Researcher: The target is a ribosomal protein L7Ae/L30e/S12e/Gadd45 domain-containing protein from Strongyloididae: MCDLDQACYIFLKRLKYLDNRQYCKNPSKAHAHPKFSIGVREIHRKILYSNIKIIFIANDINKDELLEKIHINFNLEEICKNKGIPFISCLSKKILAKIFKKSTIVSCISILSIEGAETEFESLLKIYKIYKPILEQINQNSLFP

The starting design is a 63-residue minibinder: SPRVRRMVRRLERLIRLARSHPELQEALKRLKGEVERRDARGELSEESIRKIEDIIEKLEKIM

How does it sit?

Modeller: Every structure and outcome here is a computed prediction, untested by experiment. The binder's second and third helices lie against the target helix running through I127, Y131, I134 and I138. At one end, they gather around L143 and F144 in the target's tail. At the other, binder loop residue H21 hydrogen-bonds to target N59.

Researcher: Binder R38, in helix 2, rests against target F144. Judge R38V: does binding drop?

Modeller: No, predicted binding holds about steady. Valine still meets F144, suggesting that arginine's charge is dispensable. The parent sequence, meaning the best design so far, stays unchanged.

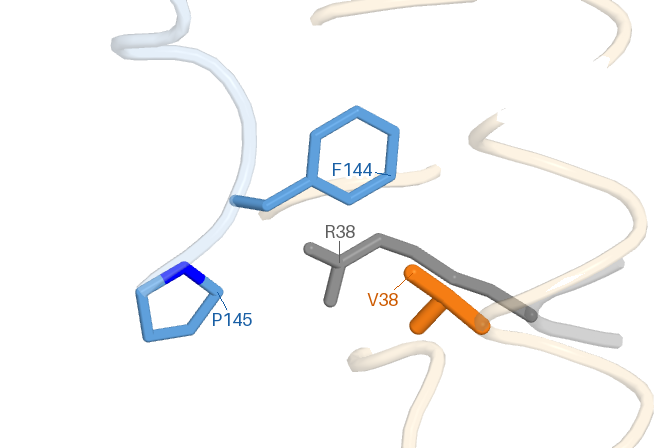
R38V beside target F144 and P145, with the old side chain gray, the new one orange and target residues blue. Only one of the repeated predictions is pictured each time, with dashes for its possible hydrogen bonds; a bond that most other predictions lack is treated as absent in the text.

Researcher: I55, in helix 3, contacts target I134, Q137, I138 and L143. Does changing it along with R38, as R38Y+I55W, improve binding?

Modeller: Yes, a predicted improvement, and this becomes the parent sequence. Both positions keep their partners. Aromatic rings may cover this largely nonpolar surface better, though neither mutation can be credited alone.

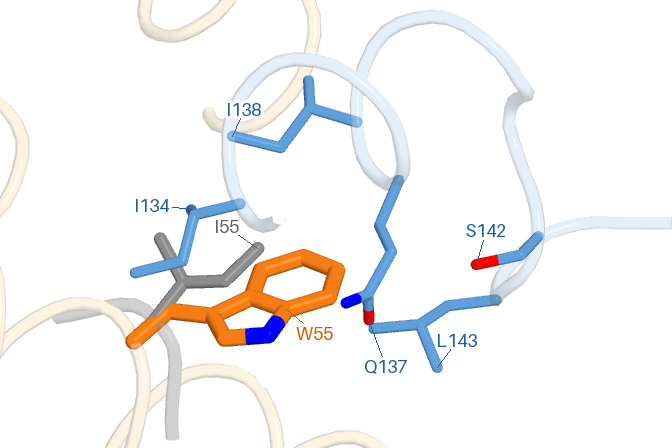
I55W among target I134, Q137, I138 and L143.

Researcher: L31, in helix 2, touches target I138 and F144. Would you expect L31M to help?

Modeller: No, it is expected to hinder engagement. Methionine keeps I138 but loses F144, so branched leucine may bridge them better.

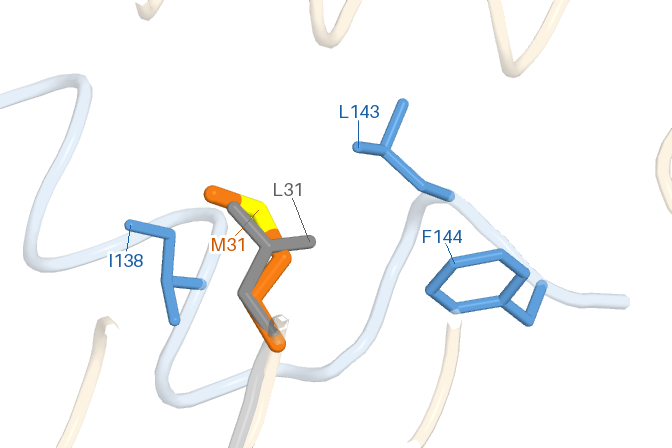
L31M near target I138, L143 and F144.

Researcher: L59, in helix 3, lies against target Y131 and I134. Say we introduce L59V: gain, loss or no real change?

Modeller: A large predicted loss. No reliable bound arrangement emerges; valine may be too short to reach those residues.

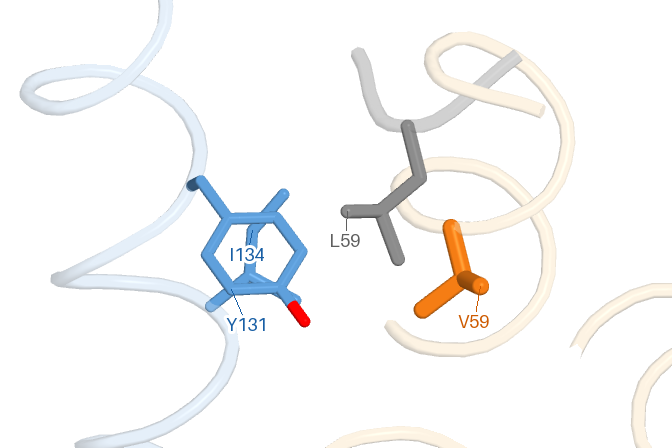
L59V beside target Y131 and I134.

Researcher: E23 touches target L135 near the negatively charged E77, L24 grazes L135, and K51 meets target L143. What would E23V+L24I+K51N do to binding?

Modeller: The prediction is much weaker binding, with no dependable pose. All three replacements are poorer helix formers, which might contribute, but their effects cannot be separated.

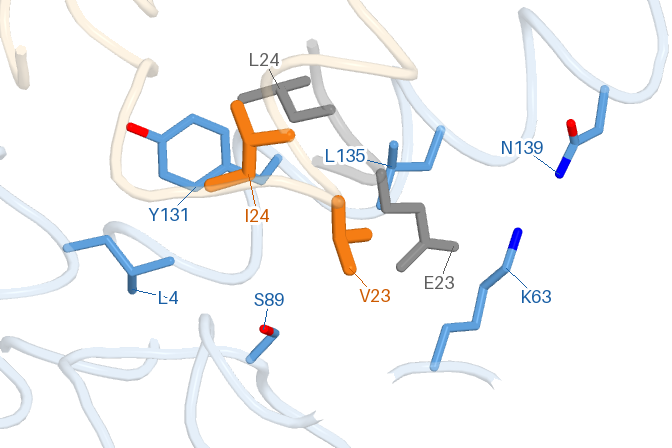
E23V+L24I near target K63, Y131 and L135.

Researcher: The binder's terminal M63 brushes target C2 and D3. Judge E23W+M63Q, which also changes that glutamate beside L135: does binding drop?

Modeller: Yes, modelled binding drops sharply. W23 contacts target L66 and S89 instead of L135, while Q63 stays peripheral. The bulky ring may fit poorly, though it isn't the only change.

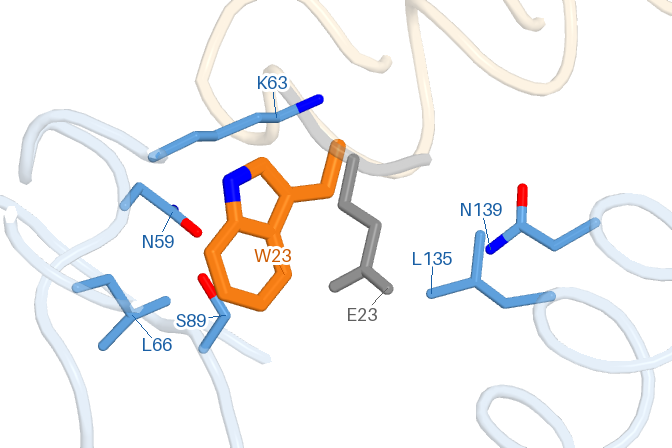
E23W near target L66, S89 and L135.

Researcher: E34 and Y38 contact target F144, and K58 contacts target I134. Is E34L+Y38F+K58Y an improvement?

Modeller: No, a large predicted regression. The binder's placement becomes uncertain, so contacts cannot explain why these more hydrophobic residues fare badly together.

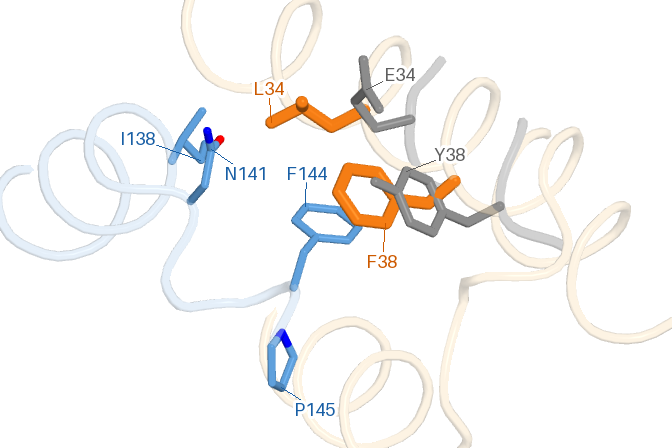
E34L+Y38F near target I138, N141 and F144.

Researcher: In helix 3, I52 meets target L143 and F144, while I62 meets target I127, I130 and Y131. Should I52L+I62R help?

Modeller: No, it is predicted to hinder engagement severely, leaving no clear pose. Placing arginine's charge against a hydrophobic patch is a plausible cause, although I52L may contribute.

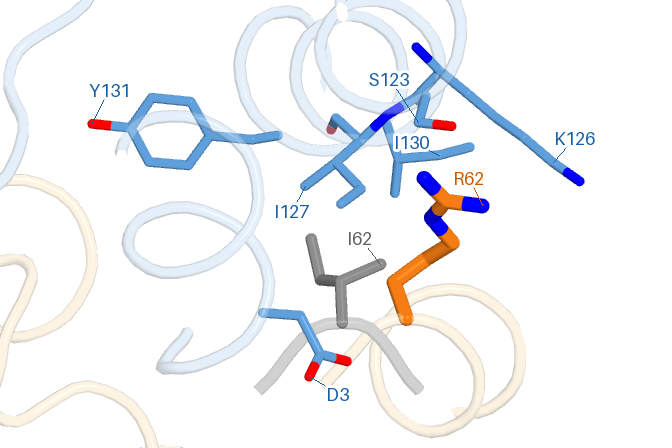
I62R near target D3, I127, I130 and Y131.

Researcher: P22 starts helix 2 and touches target N59. With P22H, gain, loss or no change?

Modeller: A large computed loss, without a trustworthy pose. Proline's rigidity may help shape the entry into that helix.

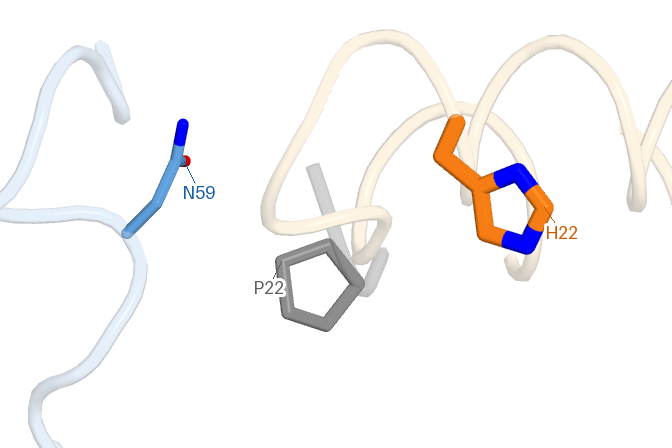
P22H near target N59, with the variant laid onto the earlier design's pose.

Researcher: L24, in helix 2, only skims target L135. What would you expect from L24E?

Modeller: Stronger predicted binding, so it joins the parent sequence. Glutamate settles against L135, presumably through its carbon stem, while binder P22, E23 and A27 lose contacts. Those shifts don't readily explain the gain.

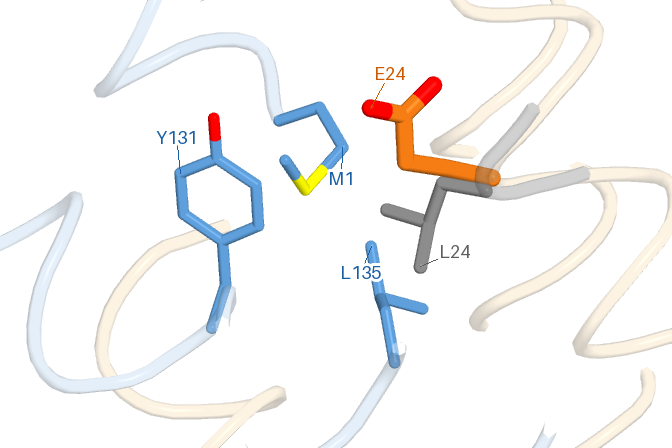
L24E near target M1, Y131 and L135.

Researcher: K58, in helix 3, leans on target I134. Does binding drop with K58A?

Modeller: Yes, it is predicted to drop. Alanine scarcely reaches target I130 and I134, suggesting that lysine's long chain provides useful packing.

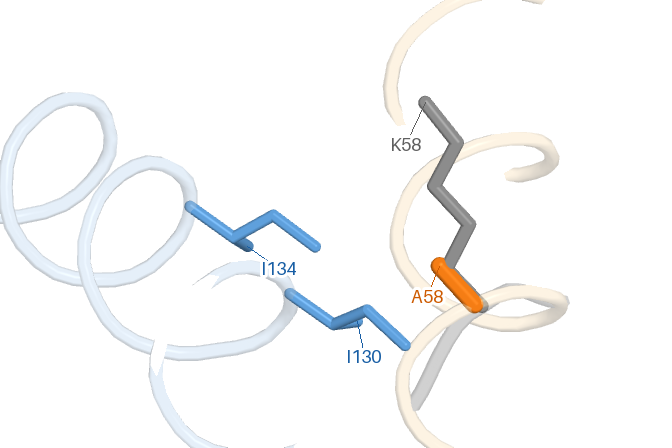
K58A beside target I130 and I134.

Researcher: E24 contacts target L135, and S48, in helix 3, grazes target L143. Does E24M+S48T represent an improvement?

Modeller: No, modelled binding is about the same, and the parent sequence stands. M24 reaches target Y131 as well as L135, and T48 meets L143 and F144. Contacts lost elsewhere, including binder L59 with Y131, may offset these.

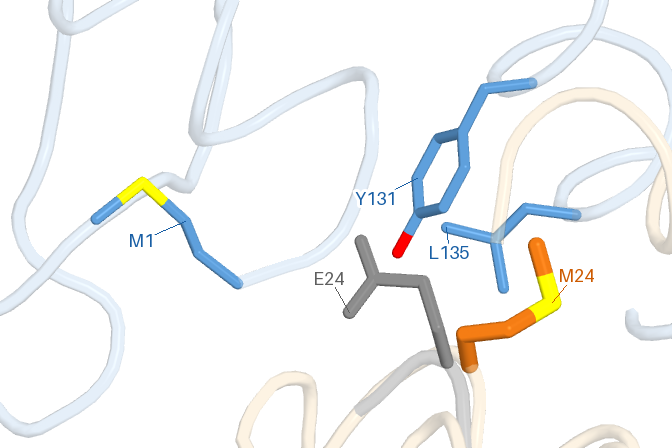
E24M near target M1, Y131 and L135.

Researcher: H21 now hydrogen-bonds to target D5 and N59, Y38 meets target F144, and W55 spans target I134, Q137, I138 and L143. Would H21N+Y38K+W55M help?

Modeller: No, expect much poorer engagement. N21 loses both hydrogen bonds and M55 loses Q137 and L143, while K38 retains F144. Shrinking positions 21 and 55 may loosen two separate anchors.

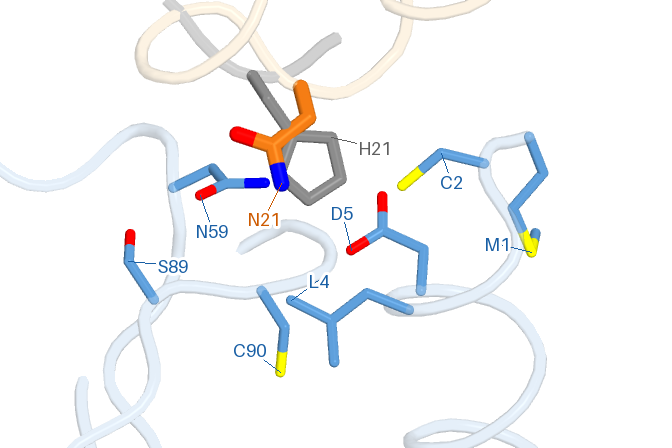
H21N near target C2, D5, N59 and S89.

Researcher: E24 touches target L135, L31 touches target I138, and I62 sits on target I127, I130 and Y131. Say we introduce E24S+L31G+I62V: gain, loss or neither?

Modeller: A large predicted loss, with no settled pose. Every side chain shrinks, probably sacrificing packing, and glycine may also destabilize helix 2.

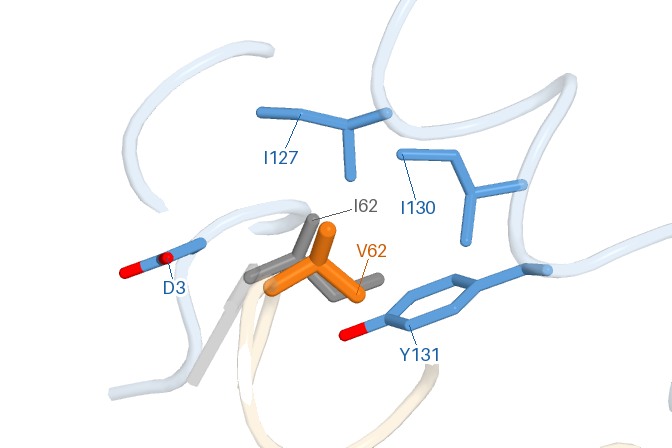
I62V near target I127, I130 and Y131.

Researcher: K51, in helix 3, lies along target L143. What would K51Y do, if anything?

Modeller: It is predicted to weaken binding greatly. The binder cannot be placed reliably; perhaps a rigid ring fits poorly where flexible lysine can turn its tip toward water.

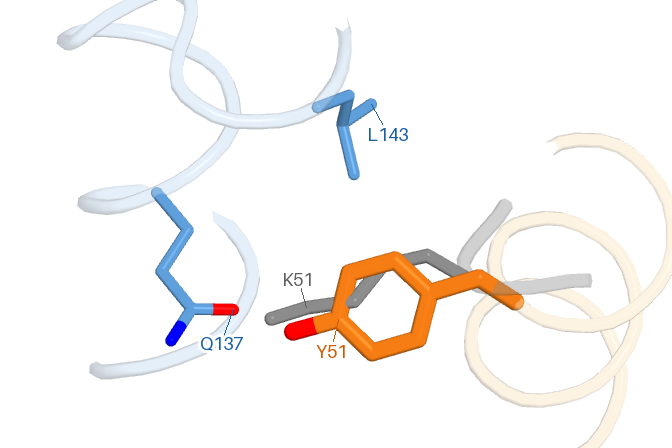
K51Y beside target Q137 and L143.

Researcher: Return to K58, against target I134, and judge K58L: does binding drop?

Modeller: Yes, steeply, in the prediction. Leucine still touches I134, so the contacts don't explain it. Given K58A as well, lysine's combination of reach and charge may matter.

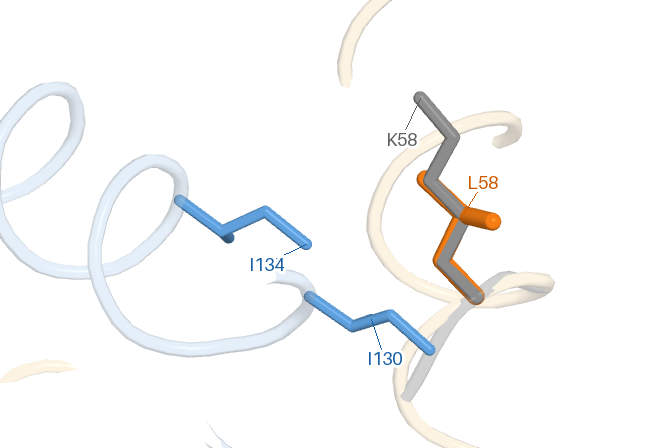
K58L beside target I130 and I134.

Researcher: E24, E34 and M63 contact target L135, F144 and M1, respectively. Is E24G+E34R+M63L an improvement?

Modeller: No, a large computed regression, with no convincing pose. Glycine removes the side chain facing L135 and may loosen helix 2, though this variant alone cannot assign blame.

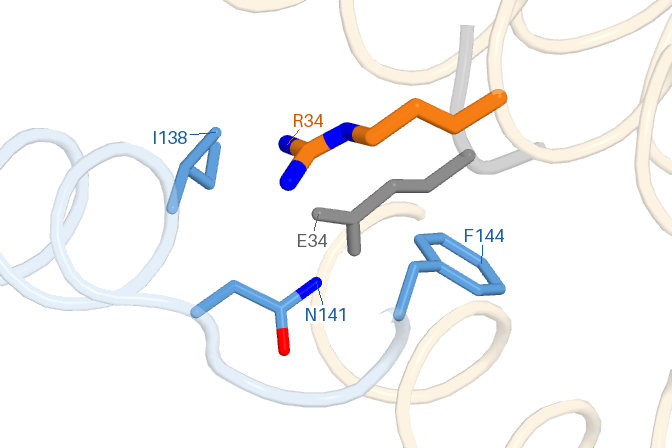
E34R near target I138, N141 and F144.

Researcher: From those same residues and contacts, would you expect E24M+E34R+M63L to help?

Modeller: Yes, it is predicted to help, and it becomes the parent sequence. M24 lies against target Y131 and L135, R34 hydrogen-bonds to target N141 while retaining F144, and L63 just brushes target C2. Only position 24 differs from the previous variant, so methionine is clearly favored over glycine here, probably for packing and helix stability. The gain over the former parent belongs to the three mutations jointly.

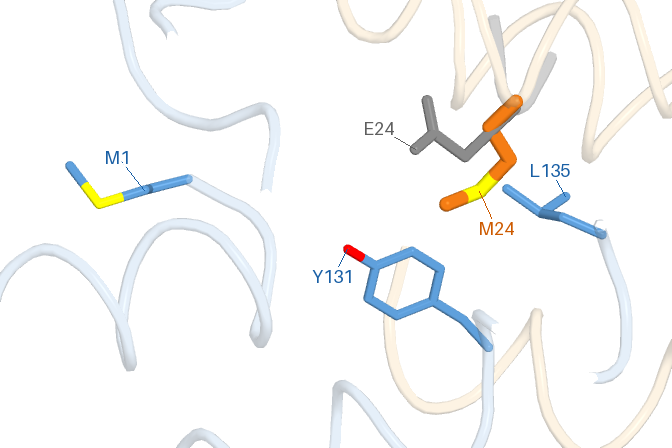
E24M beside target M1, Y131 and L135.

Researcher: I62 now contacts target I127 and Y131, and its backbone hydrogen-bonds to that of target D3. With I62K, gain, loss or no real change?

Modeller: A large predicted loss, and the pose becomes uncertain. This echoes the variant containing I62R and suggests that the hydrophobic patch tolerates charge poorly.

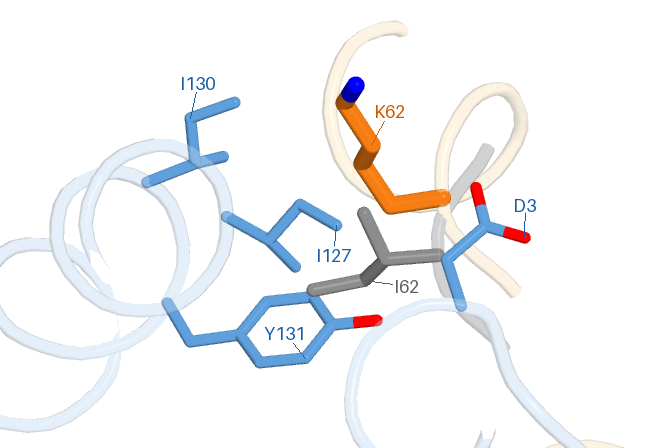
I62K near target D3, I127, I130 and Y131.

Researcher: Which design comes out best overall?

Modeller: The one carrying L24M+E34R+R38Y+I55W+M63L, predicted to bind far better than the start, with a confidently modelled interface: SPRVRRMVRRLERLIRLARSHPEMQEALKRLKGRVERYDARGELSEESIRKIEDWIEKLEKIL

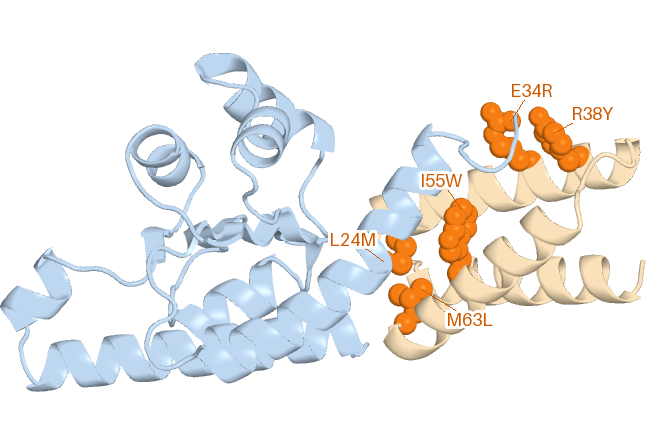
The final complex, with the target pale blue, the binder pale orange and side chains that differ from the start as orange spheres.

Researcher: What does this target want from a binder?

Modeller: The predictions favor hydrophobic coverage of the target helix from I127 to I138, supplied by binder I62, L59, W55, M24 and L31. Position 24 also accepts glutamate, so reach may matter more there than hydrophobicity. Around the target's tail, they favor binder L31 and Y38 against F144, with I52 and W55 against L143, although the two aromatics are supported only as a pair.

At the edges, they favor polar residues on the binder: H21 bonding to target D5 and N59, R34 reaching target N141, and lysines at 51 and 58. Proline is preferred to histidine at 22.

They argue against positive charge at 62, shorter side chains at 58 or 59, glycine at 24, methionine at 31 and tyrosine at 51. A hydrophobic neighbor on the target is not, by itself, a reason to replace a binder lysine with something greasier.